Binder variants against a SnoaL-like domain-containing protein

The target is a SnoaL-like domain-containing protein from Bacilli.

Target sequence: MNKLILDDYFARFDDARQGAAQKEALHELFSEELVFVLNGQEIKGKSNWRAFIDKVYQSNEQLVHMYNGWEQQEDGTYQTRWAICGKRFETGVYTEEGMDIARLDDQGKIVYLENVPDNTAFFS

Starting minibinder sequence: SAMDVARLILRELARLAGVDPDEVMAIVENNPDIPVEDVDGFKDSPEDVQNPIWLMFKRVHKVLREKGVSEQTLDTLRKLAEIFKGQ

Here is the predicted structure of the unmutated complex.
Amino acid sequence: MNKLILDDYFARFDDARQGAAQKEALHELFSEELVFVLNGQEIKGKSNWRAFIDKVYQSNEQLVHMYNGWEQQEDGTYQTRWAICGKRFETGVYTEEGMDIARLDDQGKIVYLENVPDNTAFFS
Amino acid sequence: SAMDVARLILRELARLAGVDPDEVMAIVENNPDIPVEDVDGFKDSPEDVQNPIWLMFKRVHKVLREKGVSEQTLDTLRKLAEIFKGQ
């Protein structure tokens, strides 16, 4: 089987703190037509995703993701449970869990990504 | 507390690796004298060797290695430990 690009997503997310080369490696996984959902709000465009990642690392010194594996659903989306441990500059270490839902386009790029944390106040 | 967060994330790592979290944490918490001087990939500073969280991660690493978890799991564990430096 060909490797699913979603298997690279979380590791590249975590590595993006290291510098520009690692950020570009993360962003290569995404379609220019990306739609992503945070706290139920739909946001369009890869440039907005880049801005989101930059904001994450303005408040988080480091993140490490764990996940249980991407499983394809009947509608063609992929889902996984995830857990993170993070360190915020201002408030210190924390953990959270949730689920991600993703869709790939015809070229195998991430064209849809929805983040659903178990704690809806997590993204505060 | 940072220690509480560390315990939660170590339990989740064990669960995802297919190992009983209760068993792992009990072994580590009941055996504070597990030797930690030669744990691969842990780069100790003088402060780290006095940090009970850091020592807990090293002991979990040894327990999980003995239980045959993947090298990817062990690498993730080392990355998690780095989050807790200075905590």

All structures and effects on binding described here are computed predictions, and none has been tested by experiment.

1. Should the binder replacements L13R, I83L and F84M go into affinity maturation together?

Result: No; they are predicted to undermine binding severely. In the starting design, L13 on helix 1 touches target M66, while I83 and F84 on helix 5 together cover target Q62, V64, C85, G86 and V93. The variant cannot be placed reliably. Disturbing this largely nonpolar patch may be the cause, but no replacement can be singled out. The starting design remains the parent, the best design so far.

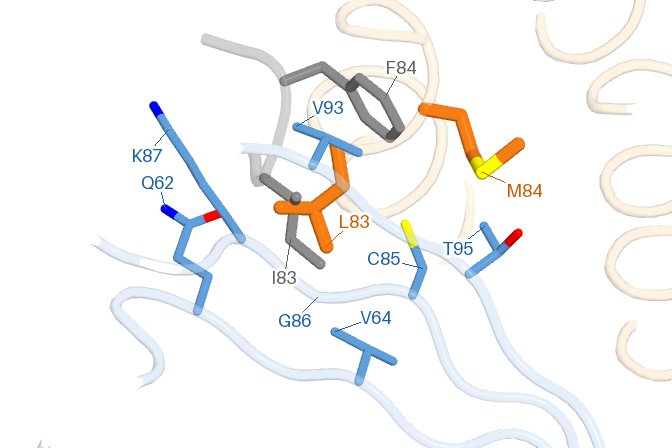
Binder I83L and F84M near target V64, C85 and V93, with old side chains gray, new ones orange and target residues blue. In every panel, a dashed line is a polar contact in that particular model; the text goes by what most predictions agree on, which may be fewer bonds.

2. Is binding increased, decreased or unchanged by I9M with L80M?

Result: Essentially unchanged in the prediction, so the parent stays. On helix 1, M9 keeps isoleucine's contacts with target M66 and C85 and adds I84 and T95. On helix 5, M80 holds target V64 but loses C85. Flexible nonpolar side chains seem tolerated here, though opposing effects could be cancelling.

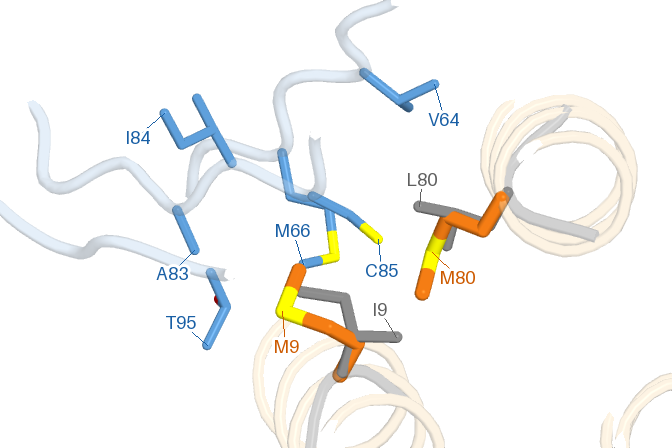
Binder I9M and L80M beside target V64, M66, I84, C85 and T95.

3. Could L80A with I83Y boost the binder's affinity for the target?

Result: No, predicted binding falls steeply. The parent's L80 and I83 both rest against target V64 and C85, whereas the variant finds no dependable binding position. Alanine may leave a gap and tyrosine may crowd the strand. Neither is kept.

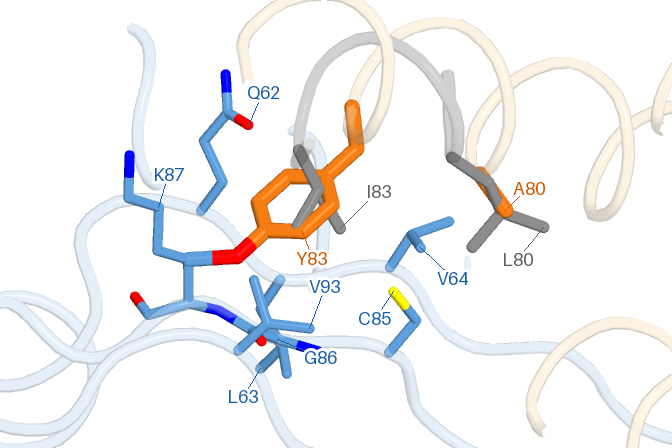
Binder I83Y and L80A facing target Q62, V64, C85 and G86.

4. Should E12D and F84W be carried forward as a pair?

Result: No; they are expected to weaken binding. On helix 1, D12 touches target A83 and E97 but, like glutamate, holds a negative charge near E97. Binder W84 retains target V93 and loses C85, while binder V5 leaves target V93 and Y94. Unrelieved repulsion combined with disturbed packing could account for the decline.

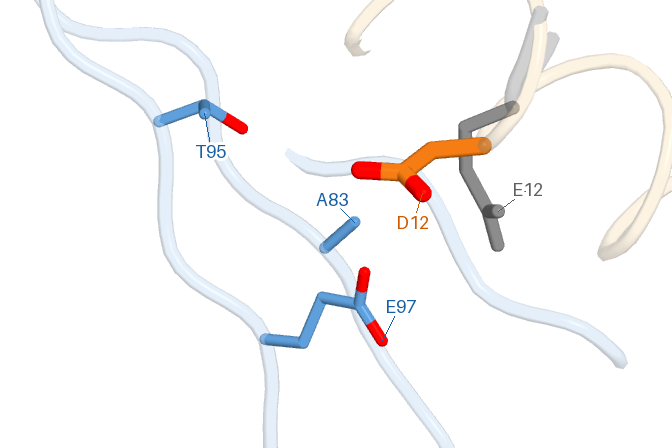
Binder E12D next to target A83, T95 and E97.

5. Does K79F with Q87F increase binding, decrease it or leave it unchanged?

Result: Modelled binding is greatly decreased, and the pair is dropped. In the parent, K79 on helix 5 lies against target V64, and Q87 in the terminal loop meets target V93. Although both partners are nonpolar, the phenylalanines yield no trustworthy complex.

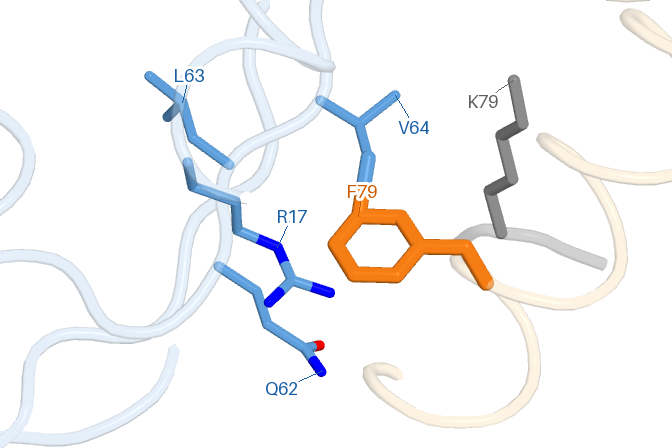
Binder K79F with target R17, Q62, L63 and V64.

6. Could K79I alone strengthen binding?

Result: No, it is predicted to reduce binding sharply, and the parent stands. Isoleucine might seem a good partner for target V64, which lysine touches, yet no reliable arrangement emerges. That contact does not explain the loss; the position may need lysine's charge or flexibility.

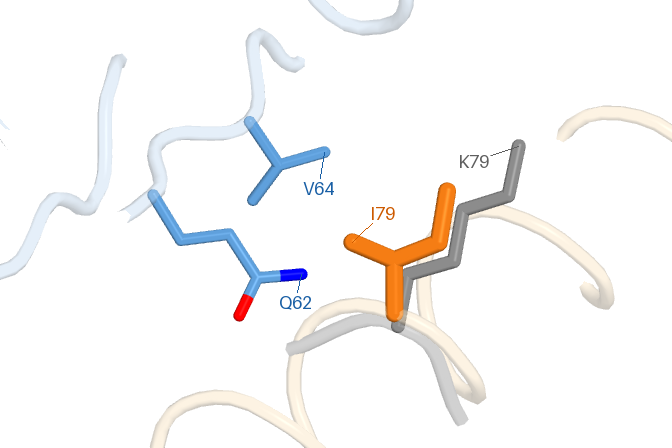
Binder K79I beside target Q62 and V64.

7. Should A2L and L8P go into affinity maturation?

Result: Yes; predicted binding improves greatly, and this variant becomes the parent. Near the start of helix 1, L2 settles against target V93, which alanine only grazes. Binder position 8 trades target T95 for F123. Elsewhere, binder K79 gains a salt bridge to target D15, and binder E12 is no longer close to target E97. Proline often distorts helices and may shift this one, but its effect cannot be separated from leucine's added packing.

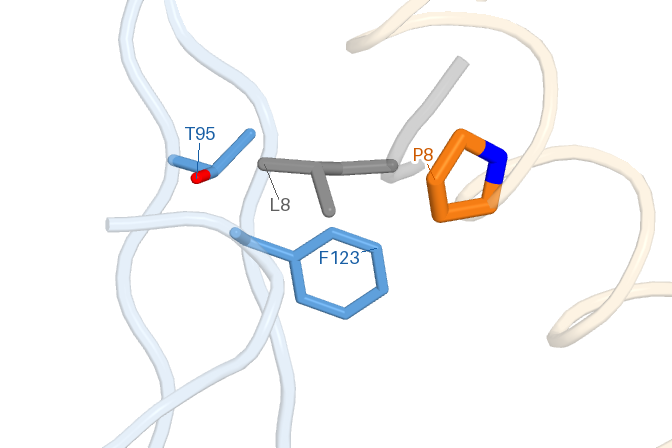
Binder L8P with target T95 and F123.

8. Is binding increased, decreased or unchanged by L2F, K79R and I83Y together?

Result: Heavily decreased, by prediction, so none is retained. The parent has L2 on target V93, K79 paired with target D15, and I83 across the strands carrying target V64 and C85. With three bulkier side chains, the binder has no credible placement. I83Y also appears in variant 3, making it a suspect, although it is never tested alone.

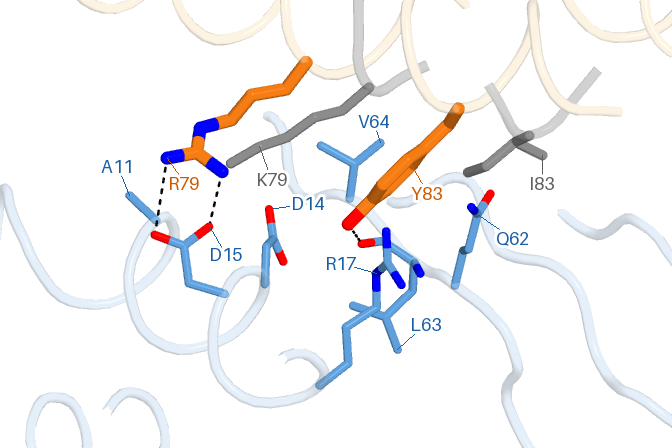
Binder I83Y and K79R near target D14, D15, Q62 and V64.

9. Could I9T, R65K and L77V raise affinity?

Result: No, computed binding is much weaker, and the parent is kept. Binder I9 reaches target C85, T95 and F123; the smaller threonine keeps only C85. Binder E12 again approaches the like charge of target E97. Lost packing is a plausible cause, but binder positions 65 on helix 4 and 77 on helix 5, which make no consistent target contact, could act through the fold.

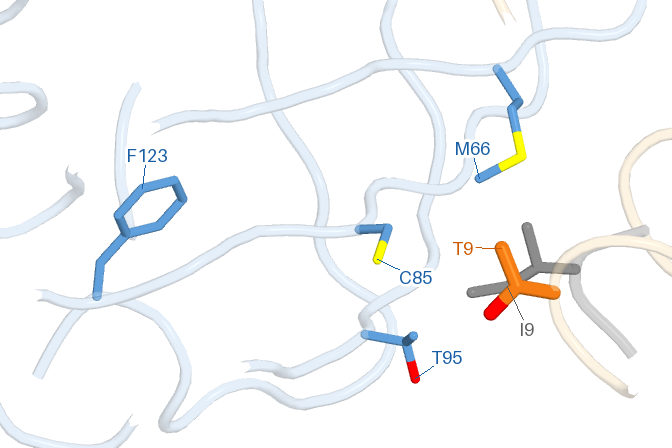
Binder I9T among target M66, C85, T95 and F123.

10. Should I9M and I83A be taken forward?

Result: No; they are predicted to impair binding badly. The parent's I9 and I83 both touch target C85, and the variant has no well-defined docking position. Since methionine at position 9 is tolerated in variant 2, albeit in another background, stripping away the broad packing of I83 is the likelier cause.

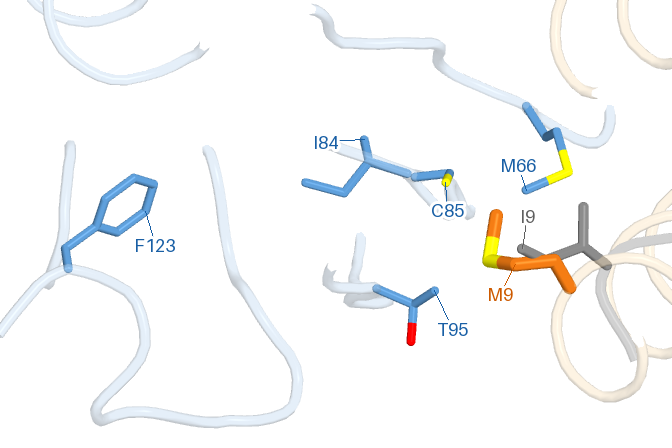
Binder I9M near target M66, C85, T95 and F123.

11. Does E12R leave binding increased, decreased or unchanged?

Result: About unchanged in the model, so the parent stays. Binder E12 touches target M66 and F123. Arginine instead contacts target A83, E96 and E97, with a hydrogen bond to T95 and a salt bridge to E97. The charges now match well, but binder K79 loses its bridge to target D15 and binder I83 leaves target G86, perhaps offsetting the gain.

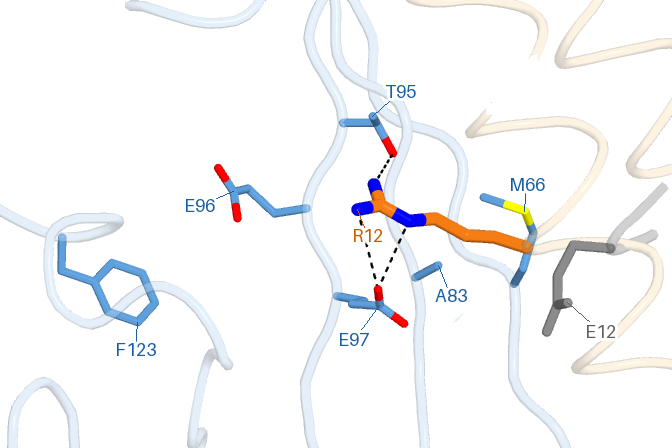
Binder E12R with target A83, T95, E96 and E97.

12. Could P8L, E12R and D40P together boost affinity?

Result: Yes, they are predicted to boost binding, and all three enter the parent. Restored L8 returns from target F123 to T95, R12 bonds to target T95 and E97, and binder L16 gains target R81, W82 and A83. Binder K79 again loses its salt bridge. Binder position 40 lies in a loop and makes no lasting target contact. As E12R alone is about neutral, a more regular helix 1 or a stiffer loop may contribute.

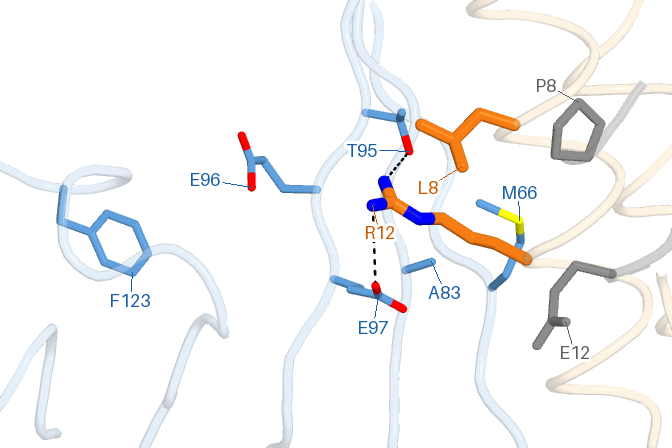
Binder E12R and P8L alongside target A83, T95, E97 and F123.

13. Should R12K and L13K go into affinity maturation?

Result: No; the model suggests they undermine binding. K12 reproduces arginine's hydrogen bond to target T95 and salt bridge to E97, and K13 still touches target M66. Only the contact of binder L16 with target W82 disappears, so the contacts explain little. A charged lysine may suit the nonpolar M66 less well than leucine does.

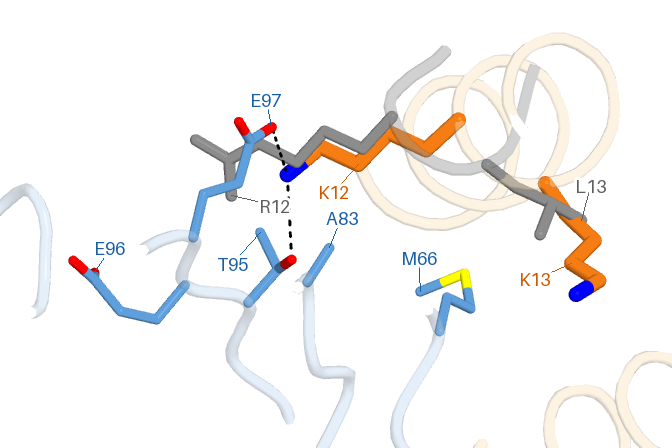
Binder R12K and L13K near target M66, T95 and E97.

14. Is binding increased, decreased or unchanged by I9R?

Result: Strongly decreased in the prediction; the parent is retained. R9 keeps target M66 and C85, loses T95 and forms a salt bridge with E97. Meanwhile, binder L8 loses its packing against target T95, and binder R12 its hydrogen bond there. A long, charged side chain at position 9 seems to disrupt its neighbors more than the bridge repays.

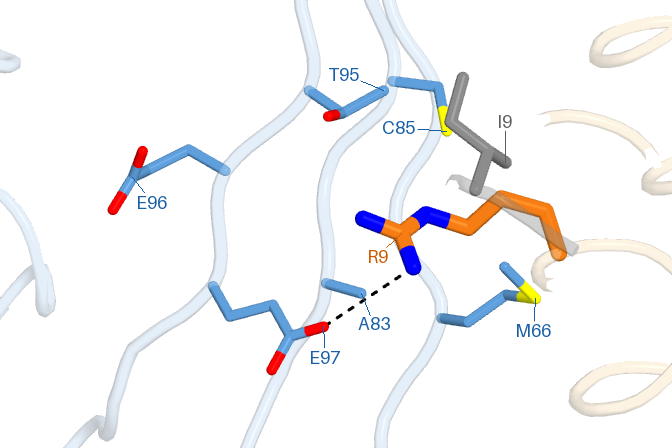
Binder I9R facing target M66, C85, T95 and E97.

15. Could V5M, R12H and T76L tighten binding?

Result: No, binding is expected to weaken, and the set is discarded. On helix 1, M5 lies against target V93 and Y94, where valine only brushes V93 and T95. Position 76 on helix 5 skims target V64, H65 and M66 either way. The shorter, mostly neutral H12 loses arginine's hydrogen bond to target T95 and salt bridge to E97, a plausible but unisolated cause.

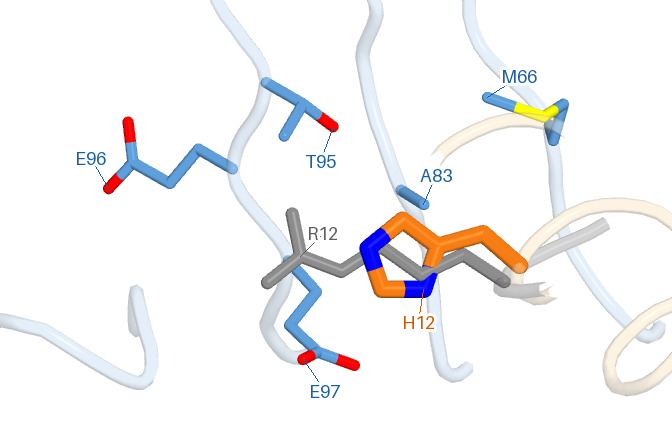
Binder R12H beside target A83, T95 and E97.

16. Should I9Q be carried forward?

Result: Yes; it is predicted to strengthen binding and joins the parent. Isoleucine makes nonpolar contacts with target M66, C85 and T95. Glutamine keeps C85 and forms a hydrogen bond to T95. Binder R12 picks up target M66 and binder K79 regains target D15, though L8 and L16 of the binder lose some packing. Glutamine probably suits this site because it reaches a polar partner without arginine's bulk or charge.

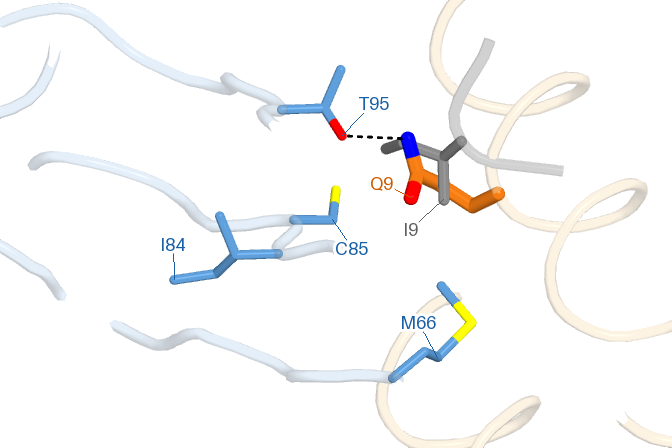
Binder I9Q with target M66, C85 and T95.

17. Do Q9R, L16Q and I83L together increase binding, decrease it or leave it unchanged?

Result: Computed binding is greatly decreased, so the parent stands. R9 adds a salt bridge to target E97 and keeps a hydrogen bond to T95, but binder R12 loses its own bond to T95. On helix 1, Q16 gains a hydrogen bond to the backbone of target Y67 while leaving N68. Binder L83 gives up target L63 and V93. Variant 14 points to R9 as a likely contributor, and reduced packing may add to the cost.

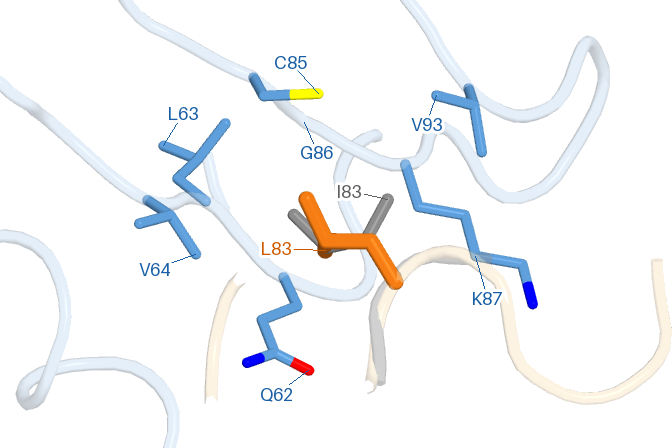
Binder I83L among target L63, V64, C85 and V93.

18. Could V5E with K79E improve affinity?

Result: No, predicted binding drops sharply, and neither is kept. Binder position 5 loses its contact with target T95, and binder L2 leaves target V93. E79 touches target V64 but exchanges lysine's salt bridge for a negative charge near target D14 and D15. Repulsion there and loosening of helix 1 probably both matter.

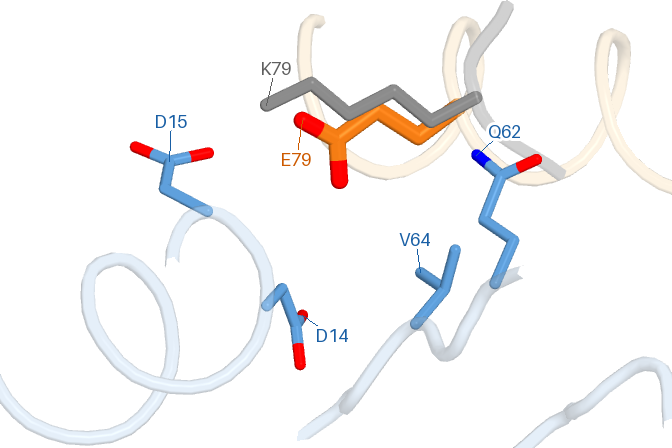
Binder K79E near target D14, D15 and V64.

The best design overall is variant 16, which is predicted to bind far better than the start and has a confidently modelled interface. It carries A2L, I9Q, E12R and D40P, with leucine restored at position 8.

Final sequence: SLMDVARLQLRRLARLAGVDPDEVMAIVENNPDIPVEDVPGFKDSPEDVQNPIWLMFKRVHKVLREKGVSEQTLDTLRKLAEIFKGQ

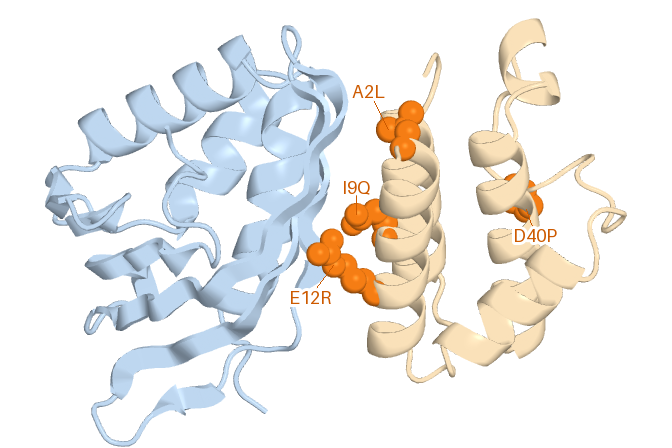
The whole final complex, with the target pale blue, the binder pale orange and side chains that differ from the start as orange spheres.

Against this target, the predictions favor two binder helices laying mostly nonpolar side chains across the strands. On helix 5, L80, I83 and F84 cover the patch around target V64, C85 and V93. Isoleucine is the safest choice at 83: every variant replacing it fares far worse, though always with other replacements present. On helix 1, L2 meets target V93, V5 meets target T95, and L13 and L16 cover target M66.

The favored polar residues are a neutral glutamine at binder position 9 for target T95, an arginine at 12 for target T95 and E97, and a lysine at 79 near target D15. The arginine's predicted benefit appears only in combination with other replacements.

The predictions argue most directly against arginine at binder position 9 and isoleucine at 79. Combined variants also caution against acidic residues at 5 and 79, positive charge at 13, and shrinking or enlarging residue 83. A new salt bridge does not by itself improve predicted binding, so it should be weighed against the packing and hydrogen bonds it displaces.